A helix bearing both polar and hydrophobic side chains, next to a strand with backbone hydrogen bonds on offer, poses a double problem: a binder has to match the chemistry of one and the geometry of the other. Here that surface belonged to the bacterial disulfide bond reductase DsbH, and the binder was a nanobody. All structures and binding outcomes below were computed, and none came from an experiment.

Target sequence: MKKIVMMLFVVFGSLSMQAQNLNWHTDVKEAIAVSNKVKKPLLLFFTGSDWCGWCIRLQKEVLTTPEFAKWASENVVLVELDYPRRSNQSPEVKNQNNELQQAFGIQGFPTVYFASAESIGGRINFKGLGSTGYVAGGPAPWLQAANSILSHK

Starting nanobody: QVQLQESGGGLVQAGGSLRLSCAASGSTFSRLSFGWYRQAPGKEREFVATINSGGSTNYADSVKGRFTISRDNAKNTVYLQMNSLKPEDTAVYYCAVISIRRGGTITIERYWGQGTQVTVSS

A model of the two together, with the target as the first chain:
């Protein structure tokens, strides 16, 4: 009886860690299709993964936490819009990201923009829901800001 | 609405050069971004090069160093200079304009020309 209960605790711990992998899309048209199928807004993460200090802090302190993973899986479709300086990026993704930076008027990094969208042929329409950046104090205060944006739709 | 007309395609031997032109009408040309795409038989249309309103360019890896995109705002024309052509460059080449509008919604729209055939013989 007692040995079986101890083995169950170990198994549950292992399964909990594996369930927190998130799918960050890099193709915005693919992400829009998923967003419309699952009826969840986009989270557009404008970031400089290899040079932007505040972007790296946001990622470490919020976006890689279990609290964010659970919230994201329930509330949004994740899109990474990266602007690297030291790594290779396909020309197609680079073009997409440059167009989106111009379209959303992004002037600073990190920016996390919430939007709904449709894509028909070569036309993409976004309805912006709001944006946030780095928020100190870990996932809880950041998620409070995000939920405030999503509630104002 | 933008209308695009490509020209300058044709038959050329491998190692040769061609210059494609894309005339644009019905728009504020200087504020738009443009691109060249190509489609070989039985394949999907693929990115070749882009140039934004500020003159910044981006190229597919397969054409870097051989192709040059440029724009002439006075003539409302975008060019693709294609040097050191290879048989695998054979395709229909399309000019595209990328229109970005912001207002109540944010719209990204791509308009296509009719295409011009480029054939590179071995």
């Amino acid at each position: 009886m007692k040995k079986i209960v101890m083995m169950l605790f170990v198994v549950f711990g292992s399964l909990s860690m594996q369930a927190q992998n998130l799918n960050w899309h890099t193709d915005v048209k693919e992400a829009i299709a998923v967003s419309n199928k699952v009826k969840k807004p986009l989270l557009l993460f404008f970031t400089g993964s290899d040079w932007c200090g505040w972007c790296i802090r946001l990622q470490k302190e919020v976006l890689t936490t279990p609290e964010f993973a659970k919230w994201a899986s329930e509330n949004v479709v994740l899109v990474e819009l990266d602007y690297p300086r030291r790594s290779n990026q396909s020309p197609e993704v680079k073009n997409q990201n440059n167009e989106l930076q111009q379209a959303f008027g992004i002037q600073g990094f990190p920016t996390v923009y919430f939007a709904s969208a449709e894509s028909i042929g070569g036309r993409i329409n976004f309805k912006g829901l709001g944006s946030t950046g780095y928020v100190a104090g870990g996932p809880a205060p950041w998620l409070q800001a995000a939920n405030s944006i999503l509630s104002h739709k | 609405q933008v209308q695009l007309q490509e020209s300058g395609g044709g038959l050329v031997q491998a190692g040769g050069s061609l210059r494609l032109s894309c005339a644009a009408s019905g728009s504020t040309f200087s504020r738009l971004s443009f691109g060249w795409y190509r489609q070989a038989p039985g394949k999907e249309r693929e990115f070749v090069a882009t140039i934004n309103s500020g003159g910044s360019t981006n190229y597919a890896d397969s054409v870097k160093g051989r192709f040059t995109i440029s724009r002439d705002n006075a003539k409302n024309t975008v060019y693709l200079q294609m040097n050191s052509l290879k048989p695998e460059d054979t395709a229909v080449y399309y000019c595209a304009v990328i229109s970005i509008r912001r207002g109540g919604t944010i719209t990204i729209e791509r308009y296509w020309g009719q295409g011009t055939q480029v054939t590179v013989s071995s």

Numbering runs sequentially along each chain, without an antibody scheme. At the start, the nanobody's CDR2 and framework F47 met the target helix at P91 and N95. CDR3 covered the helix from E99 to F104 and paired with the target strand at I124 and F126.

Round 1 combined N58E in CDR2 with R110H in CDR3. N58 had hydrogen-bonded to the backbone of target P91, while R110 had formed a salt bridge with target E99 and a backbone bond with G122. Predicted affinity fell, and the starting design was kept. E58 gained a salt bridge to target K94 and H110 a hydrogen bond to E99, apparently too little to replace the original bonds.

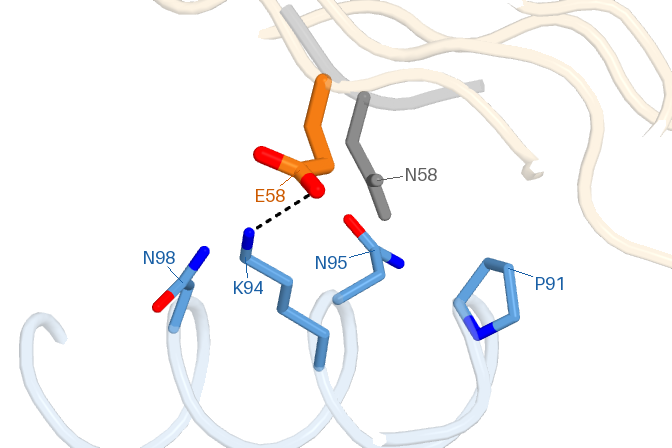
N58E beside target P91, K94 and N95, with the old side chain gray, the new one orange and target residues blue. Dashes in these pictures mark polar contacts in a single prediction; a bond that most other predictions lack is treated as absent in the text.

Round 2 made two CDR3 mutations, I100M and T107R. I100 had rested against target E99, Q102 and A103, and T107 had touched target R123 and hydrogen-bonded to N125. The modelled interface deteriorated. The binder shifted, M100 found no lasting contact, and R107 sat near the positive target R123. Lost packing and charge repulsion may both have contributed.

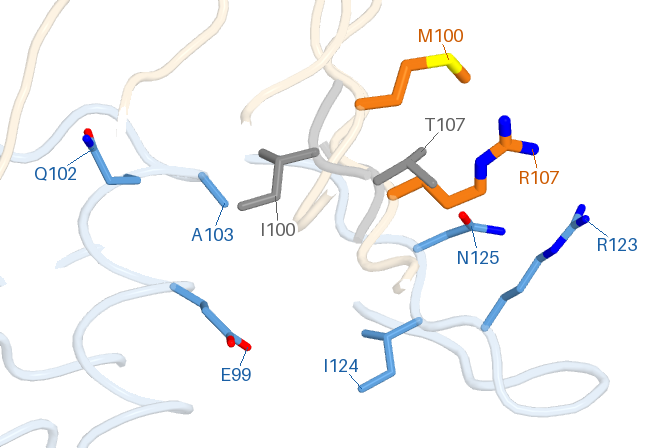
T107R and I100M with target E99, Q102, A103, R123 and N125.

In round 3, T50P replaced a CDR2 hydrogen bond partner of target N95, and I108L altered a CDR3 residue that touched target A103 and paired with the I124 backbone. The result was a fall in predicted affinity. L108 kept the pairing but leaned onto target I124 and F126, while P50 met target Q102. The binder had moved and lost contacts with target P91, a plausible cost.

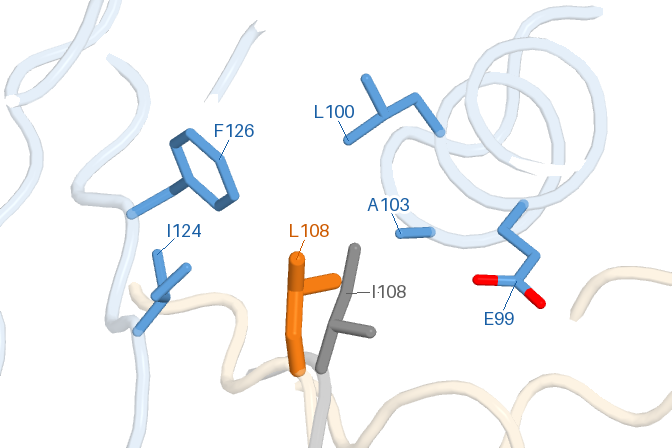
I108L among target L100, A103, I124 and F126.

Round 4 paired I108L with R101E, reversing a CDR3 charge that had lain near target R123. Predicted affinity dropped below that of the start. E101 made no stable contact, and L108 again left target A103 for the strand. Any relief from repulsion seemed outweighed by a shift that broke the CDR2 hydrogen bonds to target P91 and N95.

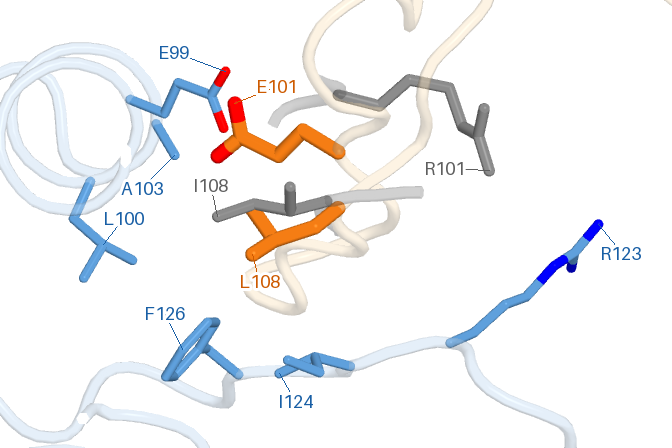
I108L and R101E with target A103, R123, I124 and F126.

Round 5 tried N58P, at the residue bonded to target P91, and R102K, at a CDR3 residue lying against target A103. The modelled interface deteriorated. K102 kept its packing and added a hydrogen bond to the backbone of target Q102. P58 touched target K94 and N95, but proline cannot donate a hydrogen bond, and losing the one to P91 was the likelier cause.

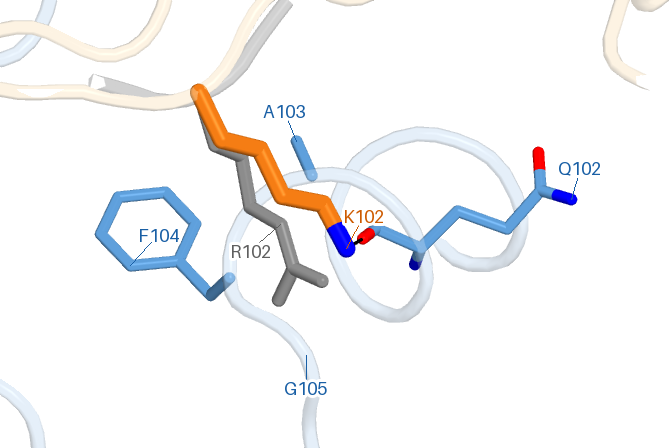
R102K near target Q102, A103, F104 and G105.

Round 6 brought T50N, at the contact with target N95, and E109D, which shortened the CDR3 side chain salt-bridged to target R123. Predicted affinity fell. D109 preserved the bridge, but the binder moved, with N50 bonding to target Q102 and the contacts to P91 lost. The shorter acid may have pulled the binder over, though neither mutation was tested alone.

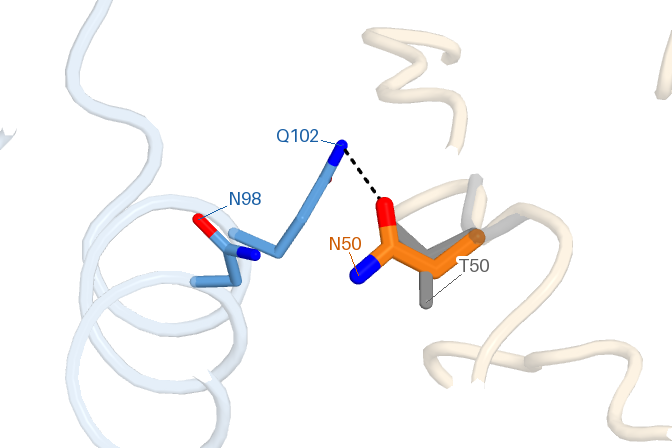
T50N with target N98 and Q102, the old binder superimposed on the new pose.

Round 7 changed neighbours in CDR3: I100L, where isoleucine lay along the target helix, and R101F, where arginine approached target R123. The modelled interface deteriorated sharply. Neither new side chain held a contact, and the displaced CDR2 lost its bonds to target P91 and N95. Isoleucine branches closer to the backbone than leucine, and that shape may have helped seat the loop.

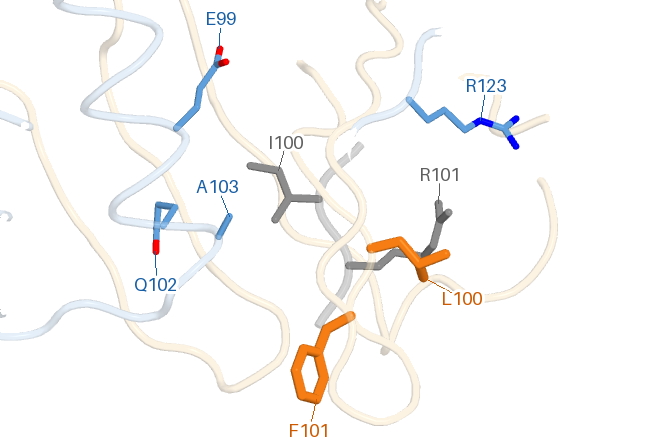
I100L and R101F with target E99, Q102, A103 and R123.

Round 8 introduced two aromatic rings, T50F and I108Y, where the old side chains had met target N95 and A103, respectively. Predicted affinity fell, leaving the start as the best design so far. Y108 hydrogen-bonded to target E99 and touched L100, I124 and F126, while F50 moved to target Q102. These local gains apparently could not offset another shift away from target P91.

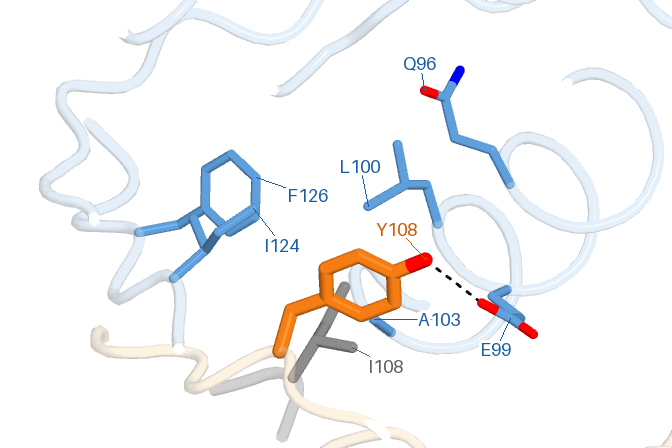
I108Y among target E99, L100, A103, I124 and F126.

Round 9 returned to T50N at the target N95 contact, now with S99I at a CDR3 position that had no regular partner. Predicted affinity rose, and this became the best design so far. N50 lay against target N95, and binder I99 still made no steady contact. Binder R101 no longer sat near target R123, although I106 lost its packing against target F126. The contacts did not clearly explain the gain, which may have come from a subtly reshaped CDR3.

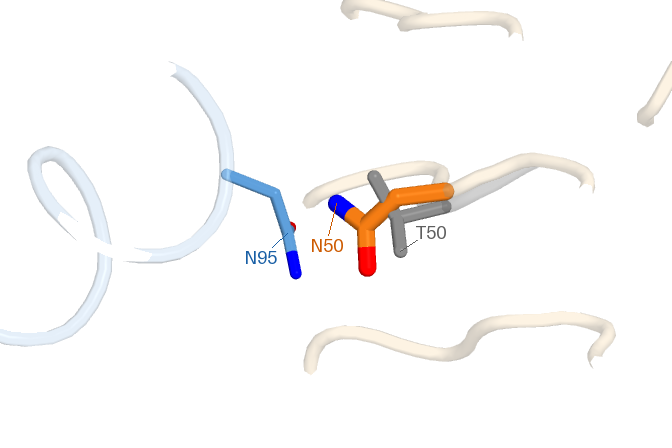
T50N beside target N95.

On that new background, round 10 tested Y59I and R102Y. Y59 in CDR2 had only grazed target P91, and R102 now hydrogen-bonded to the backbone of target Q102 and A103. Predicted affinity was essentially unchanged, so neither mutation was kept. I59 remained peripheral and Y102 made the same hydrogen bonds, which probably accounted for the tolerance.

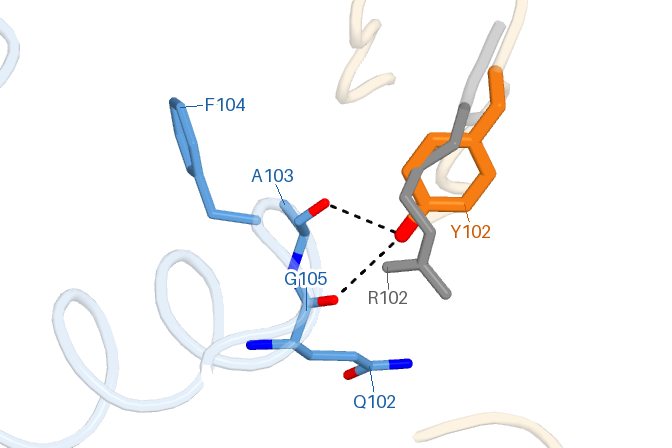
R102Y near target Q102, A103, F104 and G105.

Round 11 combined N58S and R102I, replacing residues that had bonded to the target backbone at P91 and at Q102 and A103, respectively. A steep fall in predicted affinity followed. S58 touched target K94 and hydrogen-bonded to N95 instead, while I102 hardly reached the helix. Releasing backbone bonds at both ends of the helix probably explained the size of the loss.

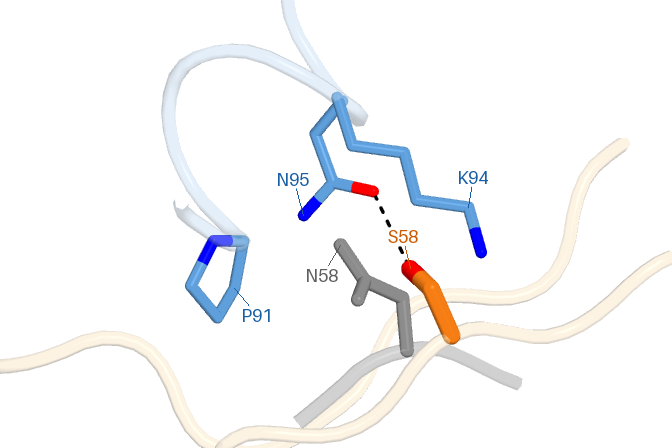
N58S with target P91, K94 and N95.

Round 12 made I106Y and R110K in CDR3. I106 had touched target A103 and F104 and paired with the F126 backbone, and R110 had bridged to target E99. The modelled interface deteriorated greatly. Yet those contacts survived, Y106 added a hydrogen bond to target Y113, and K110 made a backbone bond with target G122. The contacts gave no clear reason for the decline.

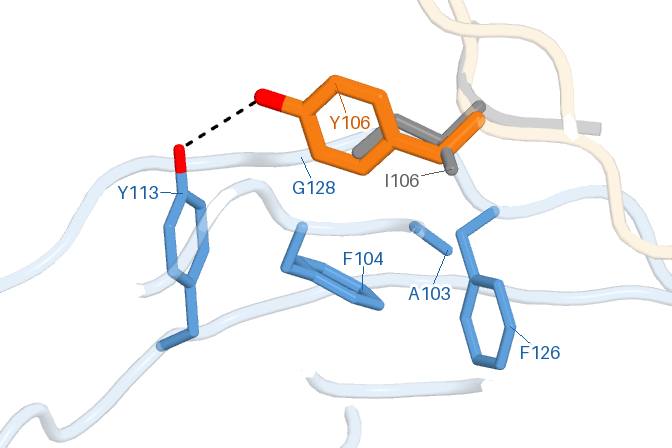
I106Y among target A103, F104, Y113 and F126.

Round 13 exchanged two CDR3 isoleucines through I98L and I108M. Their side chains had contacted target E99 and A103, respectively. The modelled interface improved, and both mutations joined the best design so far. L98 stayed on target E99, M108 kept its contacts while reaching target E99 and L100, and I106 regained packing against target F126. Flexible methionine may have fitted the helix without displacing the binder, but its effect was not separated from that of I98L.

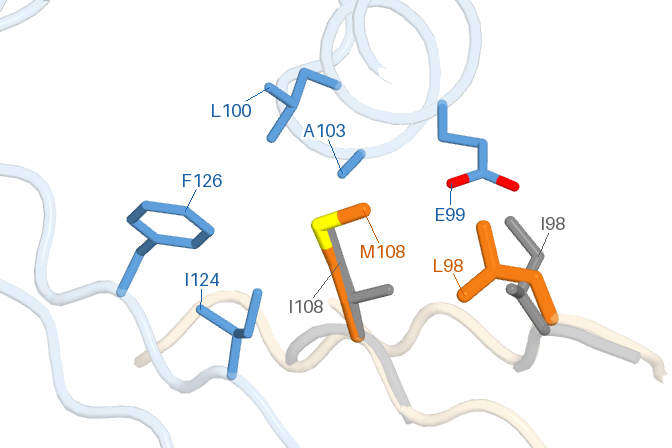
I108M and I98L with target E99, L100, A103, I124 and F126.

Round 14 applied L98F, at the contact with target E99, and I100L, at the contact with target Q102 and A103. Predicted affinity fell far below that of the round 13 design. Both new residues kept the same partners, so the contacts left the result unexplained. A poorer fit of shape was possible, since I100L had also been part of the large loss in round 7.

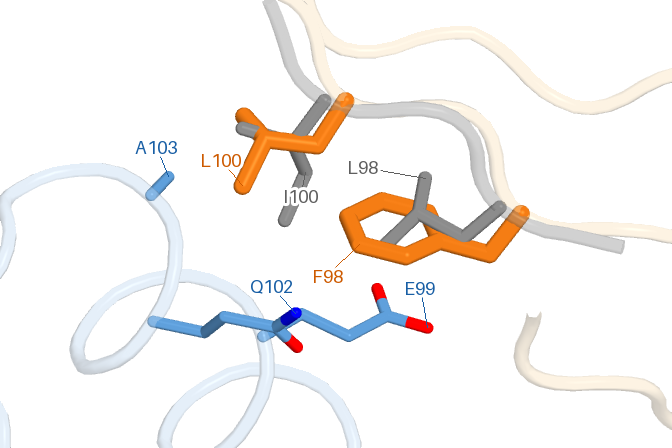
I100L and L98F with target E99, Q102 and A103.

Round 15 paired I106L with E109A. I106 had nestled against target A103, F104 and F126, and E109 had lain along target R123. The modelled interface deteriorated severely, and the mutations were discarded. The variant could not be placed reliably on the target, so its contacts were unknown. Disturbing both ends of the segment paired with the target strand may have loosened it.

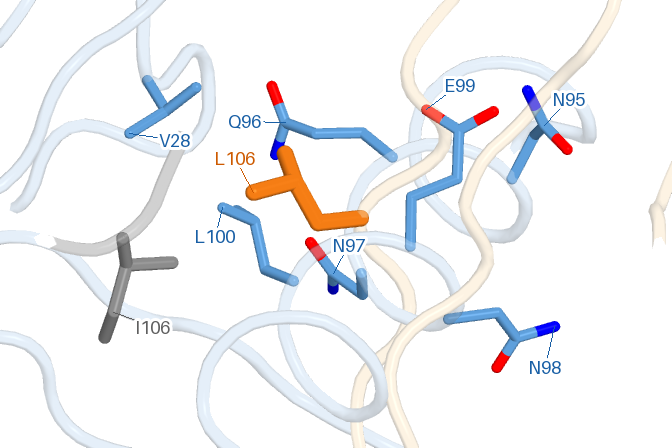
I106L with the variant superimposed on the earlier design's pose, showing target V28 and N95 through L100.

The best design overall came from round 13 and carried T50N, I98L, S99I and I108M. Its interface was modelled with confidence, and its predicted affinity was far above that of the start.

Final nanobody: QVQLQESGGGLVQAGGSLRLSCAASGSTFSRLSFGWYRQAPGKEREFVANINSGGSTNYADSVKGRFTISRDNAKNTVYLQMNSLKPEDTAVYYCAVLIIRRGGTITMERYWGQGTQVTVSS

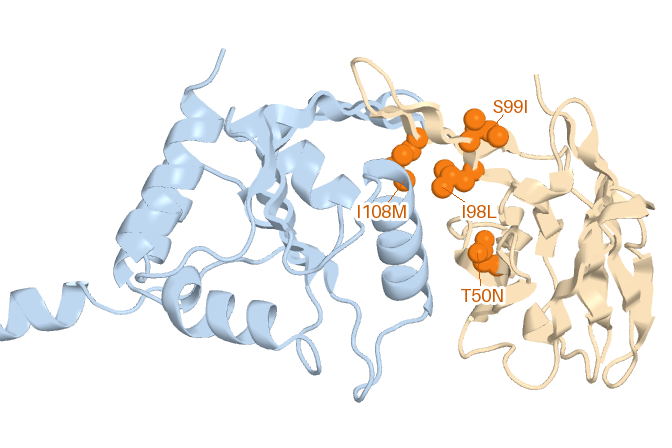
The final complex, with the target pale blue, the binder pale orange and side chains that differ from the start as orange spheres.

The predictions favored a binder that held both ends of the target helix while pairing with the strand. At one end, binder F47 and N50 lay against target N95, and N58 bonded to the P91 backbone. At the other, binder position 102 suited a residue able to hydrogen-bond to the backbone of target Q102 and A103, as arginine and tyrosine did. Nonaromatic hydrophobic side chains, binder L98, I100, I106 and M108, covered the helix, with the last two also pairing with the strand. Around them, the favored polar contacts were binder T107 with target N125, E109 with target R123, and R110 with target E99.

The predictions disfavored variants that replaced binder N58, I100 or I106, put aromatic rings at positions 50, 98, 106 or 108, added positive charge beside target R123, or slid away from target P91. Because mutations came in pairs, these preferences remained inferences. Extra contacts alone did not ensure a better modelled interface.